Nanobody designs against a Streptomyces anti-sigma factor antagonist

Target, an anti-sigma factor antagonist from an unclassified Streptomyces: MAKKETKGTDQAVQAGLLSVVTTVDAGIRVVSPTGEIDQQTSEPLRQALDATAPPGPRVVADMSGVSFMDSTGINILIAAHRDLAEAGGWLRLAAPTGPVLHTIRLVGIDTVIDCHDTLRQALNT

Starting nanobody, numbered sequentially along the chain like the target: EVQLVESGGGVVQPGGSLRLSCVASRIKVSDSGTAWYRQTPGNQRDWLATILLTGEPLYADSVKGRFTVSRDNAKNTVYLQMNSLRPEDTALYYCRDSLYDYWGQGTLVTVSS

Structure prediction before any mutation:
């Protein structure tokens, strides 16, 4: 029985091995994917990072639950970074794990998108 | 040991062009991202451009349209083509490996009439 219940948040959106929960902290949208990000799983993440979504274009992507990310995930983050900046906001990454952090550094994403060790740091910068 | 060596700096007049090179050894430029920064005395290093592992270039707003970053895997070299240079572009220019944070020694660019 693989049924999951979600309470107290917007509907968690599942696509393959990825679920995405969005919460709000003091006007900042906190987008928390859990699982693997690839072409088959990525649509809920892309939608959660949409620059027009409430409460506004200031977004932290909490990467602590992401176990794998390929080039599709990288491209989503780059597009979100650009779109949020154009809307007057920003994108920050929080708490990527070892394999995902390695990918972020390998690709060079952390030279472009601010990356913080913890969610608290990303929120308080 | 890993080394990044910048070259191509020099003195140019405003409106001029220079191409900087970042030659890597003991790592391949095709295996990670490479970023360009510049620094004036007494100031922090400013990010200018990154060529991602994928080959996609990204730019700071201050240089977008004037600077172009590119990569030649056969020569293990990343380039920064700088056009329409201005006096405020005068700085020491560094390349940096994104994965392990290796930096070069820098190459000086002076834009002066």
């Amino acid at each position: 029985m693989a049924k999951k219940e979600t309470k107290g948040t917007d509907q968690a959106v599942q696509a393959g091995l990825l679920s995405v929960v969005t919460t709000v902290d003091a006007g900042i949208r906190v987008v928390s994917p859990t699982g693997e990000i690839d072409q088959q799983t990525s649509e809920p993440l892309r939608q959660a990072l949409d620059a027009t979504a409430p409460p506004g274009p200031r977004v932290v992507a909490d990467m602590s639950g992401v176990s794998f990310m390929d080039s599709t995930g990288i491209n989503i983050l780059i597009a979100a970074h650009r779109d949020l900046a154009e809307a007057g906001g920003w994108l920050r990454l929080a708490a990527p794990t070892g394999p995902v952090l390695h990918t972020i550094r390998l690709v060079g994403i952390d030279t472009v998108i601010d990356c913080h060790d913890t969610l608290r740091q990303a929120l308080n910068t | 040991e890993v080394q990044l060596v910048e070259s191509g700096g020099g003195v140019v007049q405003p409106g001029g062009s220079l191409r900087l090179s970042c030659v890597a050894s003991r790592i391949k430029v095709s295996d990670s991202g490479t970023a360009w920064y510049r620094q004036t005395p007494g100031n922090q290093r400013d990010w200018l451009a990154t060529i991602l592992l994928t080959g996609e270039p990204l730019y700071a707003d201050s240089v977008k349209g004037r600077f172009t970053v590119s990569r030649d895997n056969a020569k293990n070299t990343v380039y920064l083509q700088m056009n329409s240079l201005r006096p405020e572009d005068t700085a020491l220019y560094y390349c940096r490996d994104s994965l392990y944070d290796y930096w070069g020694q820098g190459t000086l660019v002076t834009v002066s009439s």

All structures and interface effects described here were computationally predicted, not measured.

The first design put alanine in place of the nanobody's Leu53, a CDR2 residue that packed against target Leu106 and Val107 and shared a backbone hydrogen bond with Val107. It ranked far lower than the starting sequence, which remained the template. No reliable pose emerged. Alanine can make the same backbone bond, so the loss probably came from leucine's missing nonpolar surface.

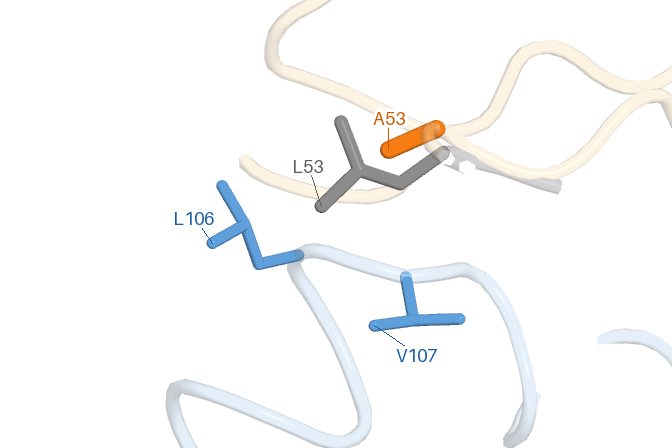
Alanine in place of Leu53, overlaid on the template pose near target Leu106 and Val107, with the old side chain gray, the new one orange and target residues blue. Only one of the repeated predictions is pictured each time, with dashes for its possible hydrogen bonds; the text counts only contacts that most of the models share.

Aspartate was tried in place of Gly33 in CDR1, whose backbone hydrogen-bonded to that of target Leu106. The predicted effect was strongly negative, and the complex could not be modelled with confidence. Such a close approach of two backbones may leave no room for a side chain, particularly a charged one.

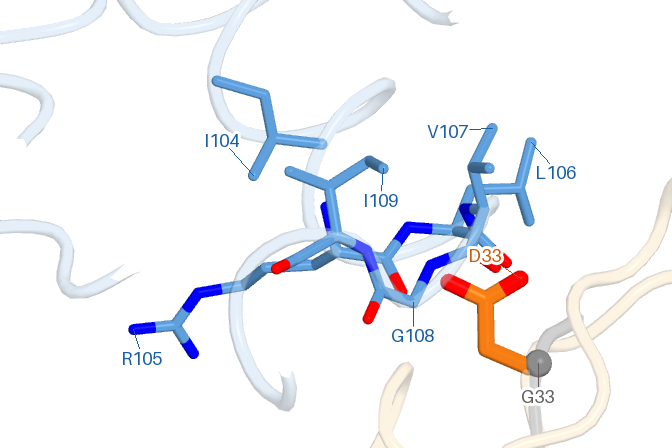
Aspartate in place of Gly33, overlaid on the template pose beside target Ile104 through Ile109.

In CDR3, tyrosine went in place of Ser98, which hydrogen-bonded to the backbone of target Arg105. This design ranked much worse and had no dependable pose. Tyrosine's hydroxyl lies far beyond serine's, so the bond was probably lost, and the ring may have crowded the site.

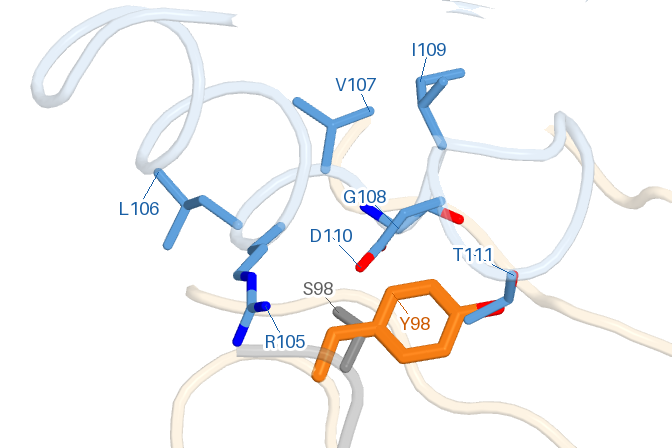
Tyrosine in place of Ser98, overlaid on the template pose beside target Arg105 through Thr111.

Glutamine in place of Ala35 changed a CDR1 residue that rested against target Thr111. The design was expected to be a much weaker binder. Its placement was uncertain, perhaps because the space against Thr111 fits little more than a methyl group.

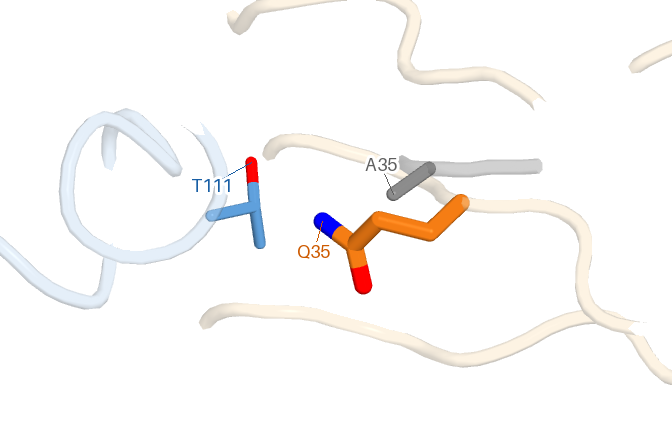
Glutamine in place of Ala35, with target Thr111.

Leu52 in CDR2 lay against target Ile78, Val107, Gly108 and Ile109. Arginine in its place was predicted to be highly deleterious. No convincing complex formed, plausibly because a long, charged side chain suits this nonpolar patch poorly.

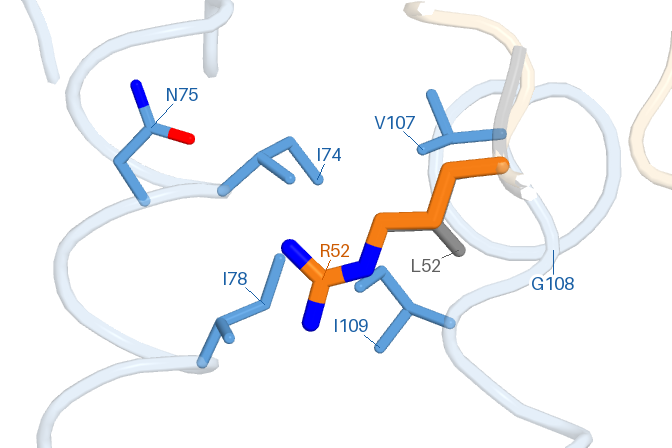
Arginine in place of Leu52, overlaid on the template pose near target Ile74, Asn75, Ile78 and Val107 through Ile109.

Another design had leucine in place of Asp31, a CDR1 residue that only grazed target Leu106. It ranked lower than the template. The leucine was just as marginal to the interface, so the contacts did not explain the drop.

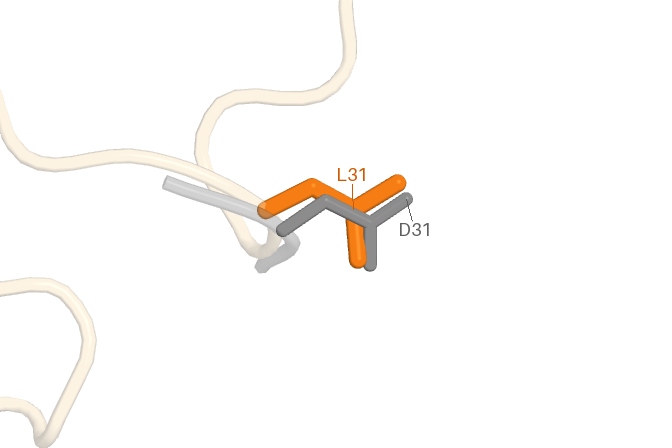
Leucine in place of Asp31, with no target residue near enough to draw.

Threonine was placed at the position of Ala35, the nanobody residue lying against target Thr111. The predicted effect was negative. The nanobody adopted a different pose, in which the threonine had left Thr111 and merely brushed Leu106 and Val107. Even this modest extra bulk may have been too much for the original arrangement.

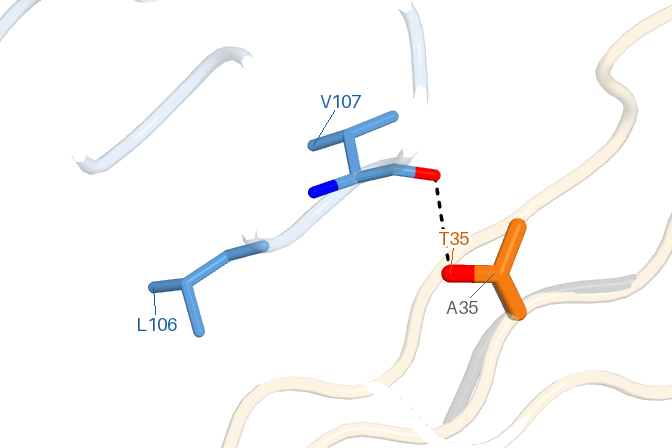
Threonine in place of Ala35 near target Leu106 and Val107, with the template overlaid on the new pose.

With lysine in place of Leu52, which contacted target Ile78 and Val107 through Ile109, the design ranked far worse. It could not be positioned reliably. As with arginine, burying a charge among nonpolar residues was probably costly.

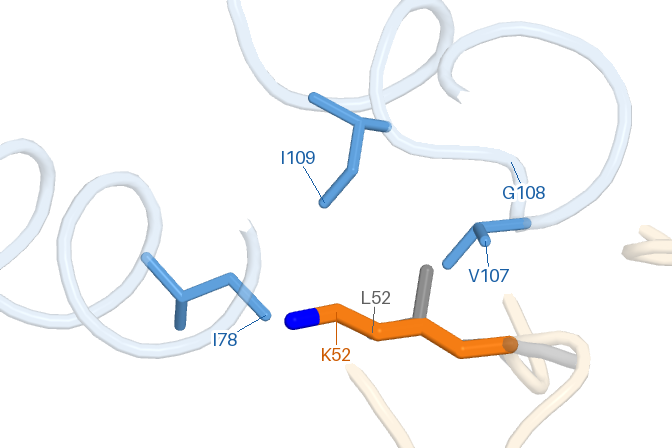
Lysine in place of Leu52, overlaid on the template pose near target Ile78 and Val107 through Ile109.

Tyrosine in place of Leu52 brought an aromatic ring to that same target patch. A much weaker binder was predicted, again without a trustworthy pose. Tyrosine is uncharged, which suggested that size and shape mattered here too.

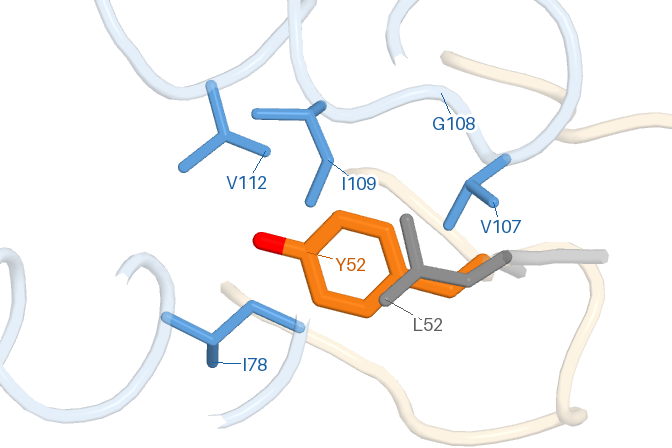
Tyrosine in place of Leu52, with target Ile78, Val107 through Ile109 and Val112.

Valine in place of Leu52 offered target Ile78 and Val107 through Ile109 a shorter aliphatic side chain. This substitution was predicted to be strongly deleterious and left the pose unresolved. Nonpolar character alone was apparently insufficient; valine branches nearer the backbone and may lack leucine's reach.

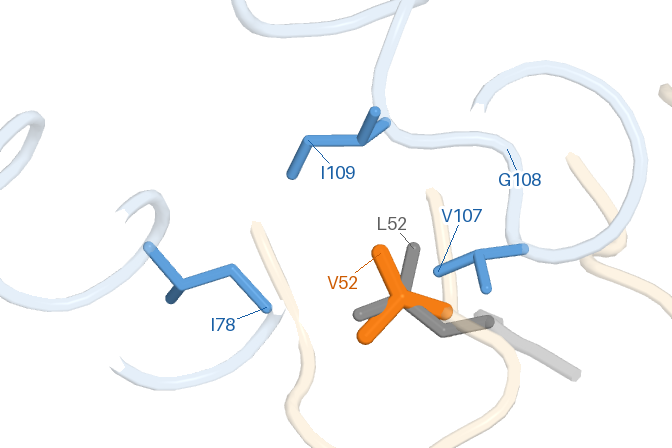
Valine in place of Leu52, with target Ile78 and Val107 through Ile109.

Further along CDR2, phenylalanine was put in place of Leu58, which touched only target Val112. The design ranked higher and became the template. Phe58 kept Val112 and also reached Ile78, His81 and Arg82. The broader ring probably helped by covering more of the helical surface.

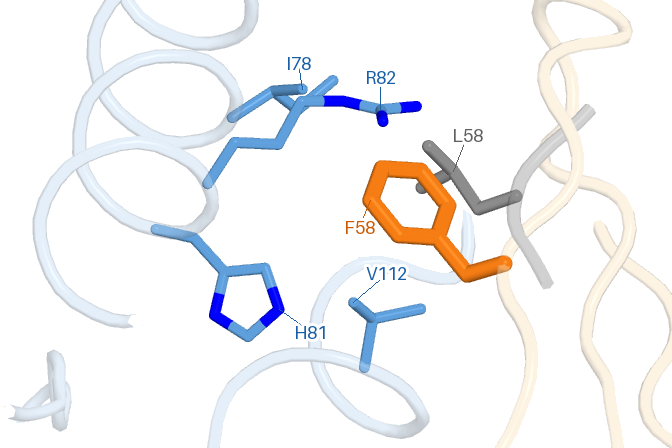
Phenylalanine in place of Leu58, with target Ile78, His81, Arg82 and Val112.

On the Phe58 template, leucine was tried in place of Ala35, next to target Thr111. The design ranked far lower. Leucine still packed against Thr111, so the contacts alone gave no explanation, though crowding would also fit the glutamine and threonine results.

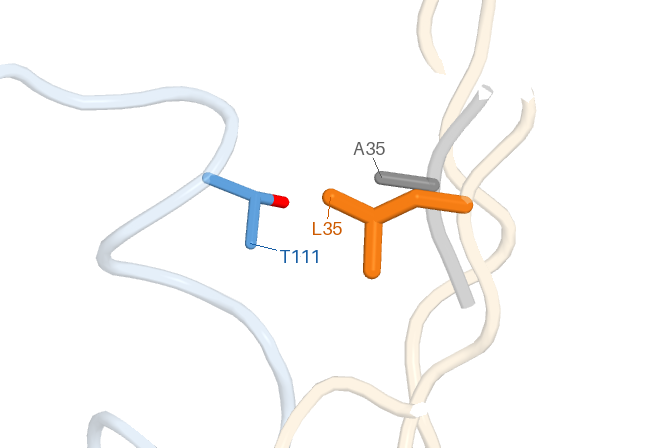
Leucine in place of Ala35, with target Thr111.

Leu99 in CDR3 leaned on target His102, Arg105 and Leu106. Valine in its place was predicted to be about neutral, and the template kept leucine. Valine touched only Leu106, suggesting that leucine's other two contacts had contributed little.

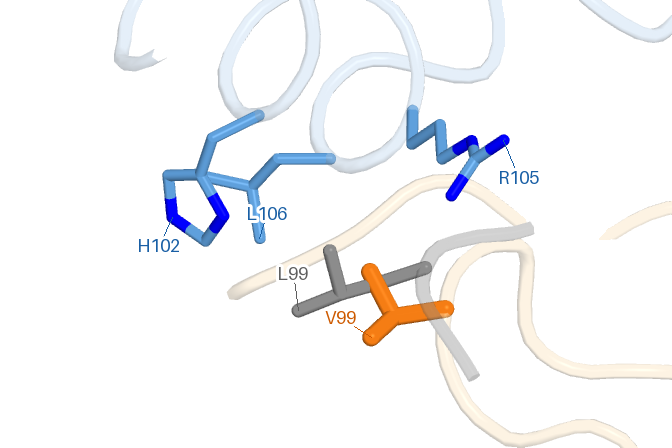
Valine in place of Leu99, with target His102, Arg105 and Leu106.

Glutamine in place of Leu52 set a neutral, polar side chain against target Ile78 and Val107 through Ile109. The predicted effect was strongly negative, with no credible pose. Together, the substitutions here implied that the patch needed both leucine's shape and its hydrophobicity.

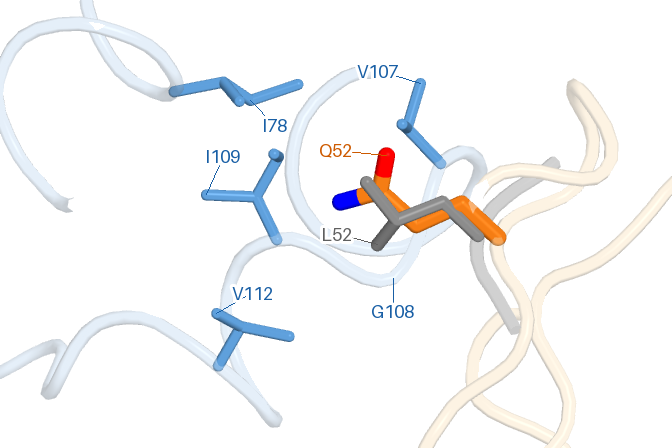
Glutamine in place of Leu52, overlaid on the template pose near target Ile78, Val107 through Ile109 and Val112.

Tyrosine was then tried in place of Leu99, the residue beside target His102, Arg105 and Leu106. This design was expected to be a stronger binder, and it became the template, carrying Phe58 and Tyr99. Tyrosine preserved all three contacts and added a hydrogen bond to His102. That polar interaction, unavailable to leucine or valine, was a likely source of the gain.

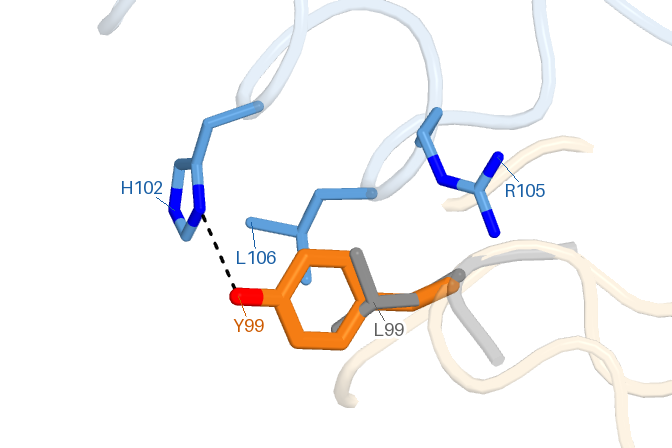
Tyrosine in place of Leu99, with target His102, Arg105 and Leu106.

Glycine in place of Asp31 removed the side chain from a position at the fringe of target Leu106. The ranking was essentially unchanged, so aspartate stayed. Contact remained minimal. The carboxylate seemed dispensable, making its loss an unlikely cause of the earlier drop with leucine.

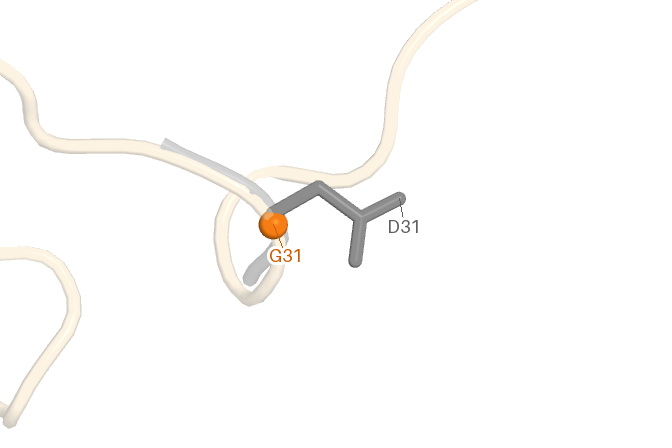
Glycine in place of Asp31, with no target residue within drawing range.

Tyrosine went in place of Leu53, which packed against target Leu106 and Val107 and made a backbone hydrogen bond with the latter. The design ranked much worse, and its pose was unreliable. Since a smaller and a larger residue had both fared badly, the site appeared to be closely matched to leucine.

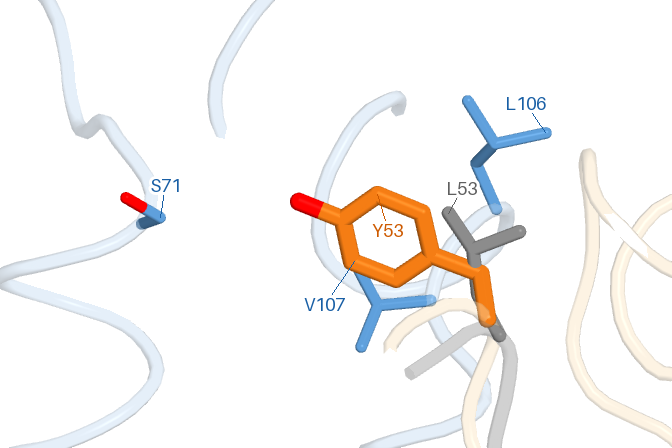
Tyrosine in place of Leu53, with target Ser71, Leu106 and Val107.

Thr54 in CDR2 had no consistent contact with the target. Tryptophan in its place was predicted to be beneficial and was kept. The indole packed against target Ile74 and Val107, probably extending the nonpolar interface into space that threonine could not reach.

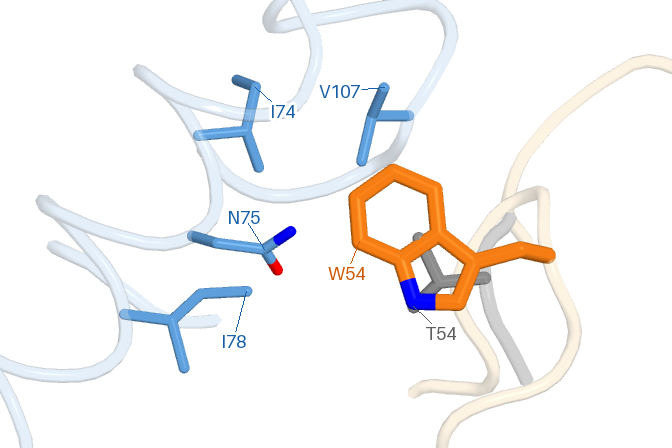
Tryptophan in place of Thr54, with target Ile74, Asn75, Ile78 and Val107.

That design, combining Trp54, Phe58 and Tyr99, was the best overall. It ranked far higher than the starting nanobody, and its interface was modelled with confidence. In this model, Phe58 packed against target Ile78 and Val112, Tyr99 also made a backbone hydrogen bond with target Arg105, and the nanobody's unchanged Glu56 formed a salt bridge with target Arg82.

Final sequence: EVQLVESGGGVVQPGGSLRLSCVASRIKVSDSGTAWYRQTPGNQRDWLATILLWGEPFYADSVKGRFTVSRDNAKNTVYLQMNSLRPEDTALYYCRDSYYDYWGQGTLVTVSS

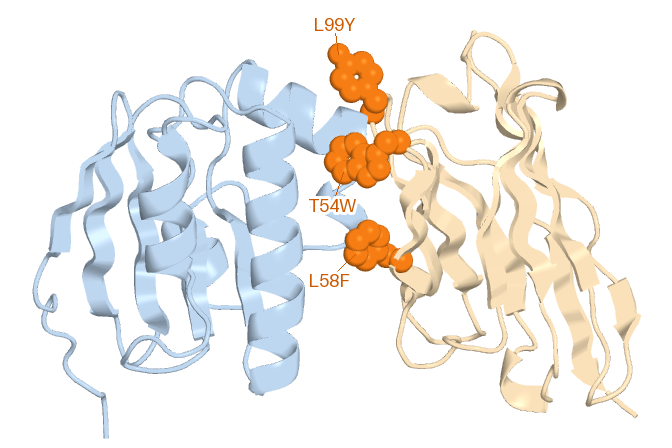
The whole final complex, with the target pale blue, the nanobody pale orange and the side chains that differ from the start as orange spheres.

Overall, the predictions favored a close fit around the target's Arg105 to Val112 stretch. On the nanobody, this meant leucine at 52 and 53 against the nonpolar surface of Leu106 through Ile109, and small residues nearby: Gly33 for the backbone bond to Leu106, Ala35 against Thr111, and Ser98 for the bond to the Arg105 backbone. Thr50 also hydrogen-bonded to target Thr111, although neither it nor Glu56 was varied.

Around that core, the predictions favored aromatic side chains reaching the target's helices: tryptophan at 54 for Ile74 and Val107, phenylalanine at 58 for Ile78 and Val112, and tyrosine at 99 for packing plus a hydrogen bond to His102. They argued against added bulk at nanobody positions 33, 35 and 98, against charged, polar, shorter or aromatic replacements for Leu52, against alanine or tyrosine at 53, and against leucine at the peripheral position 31.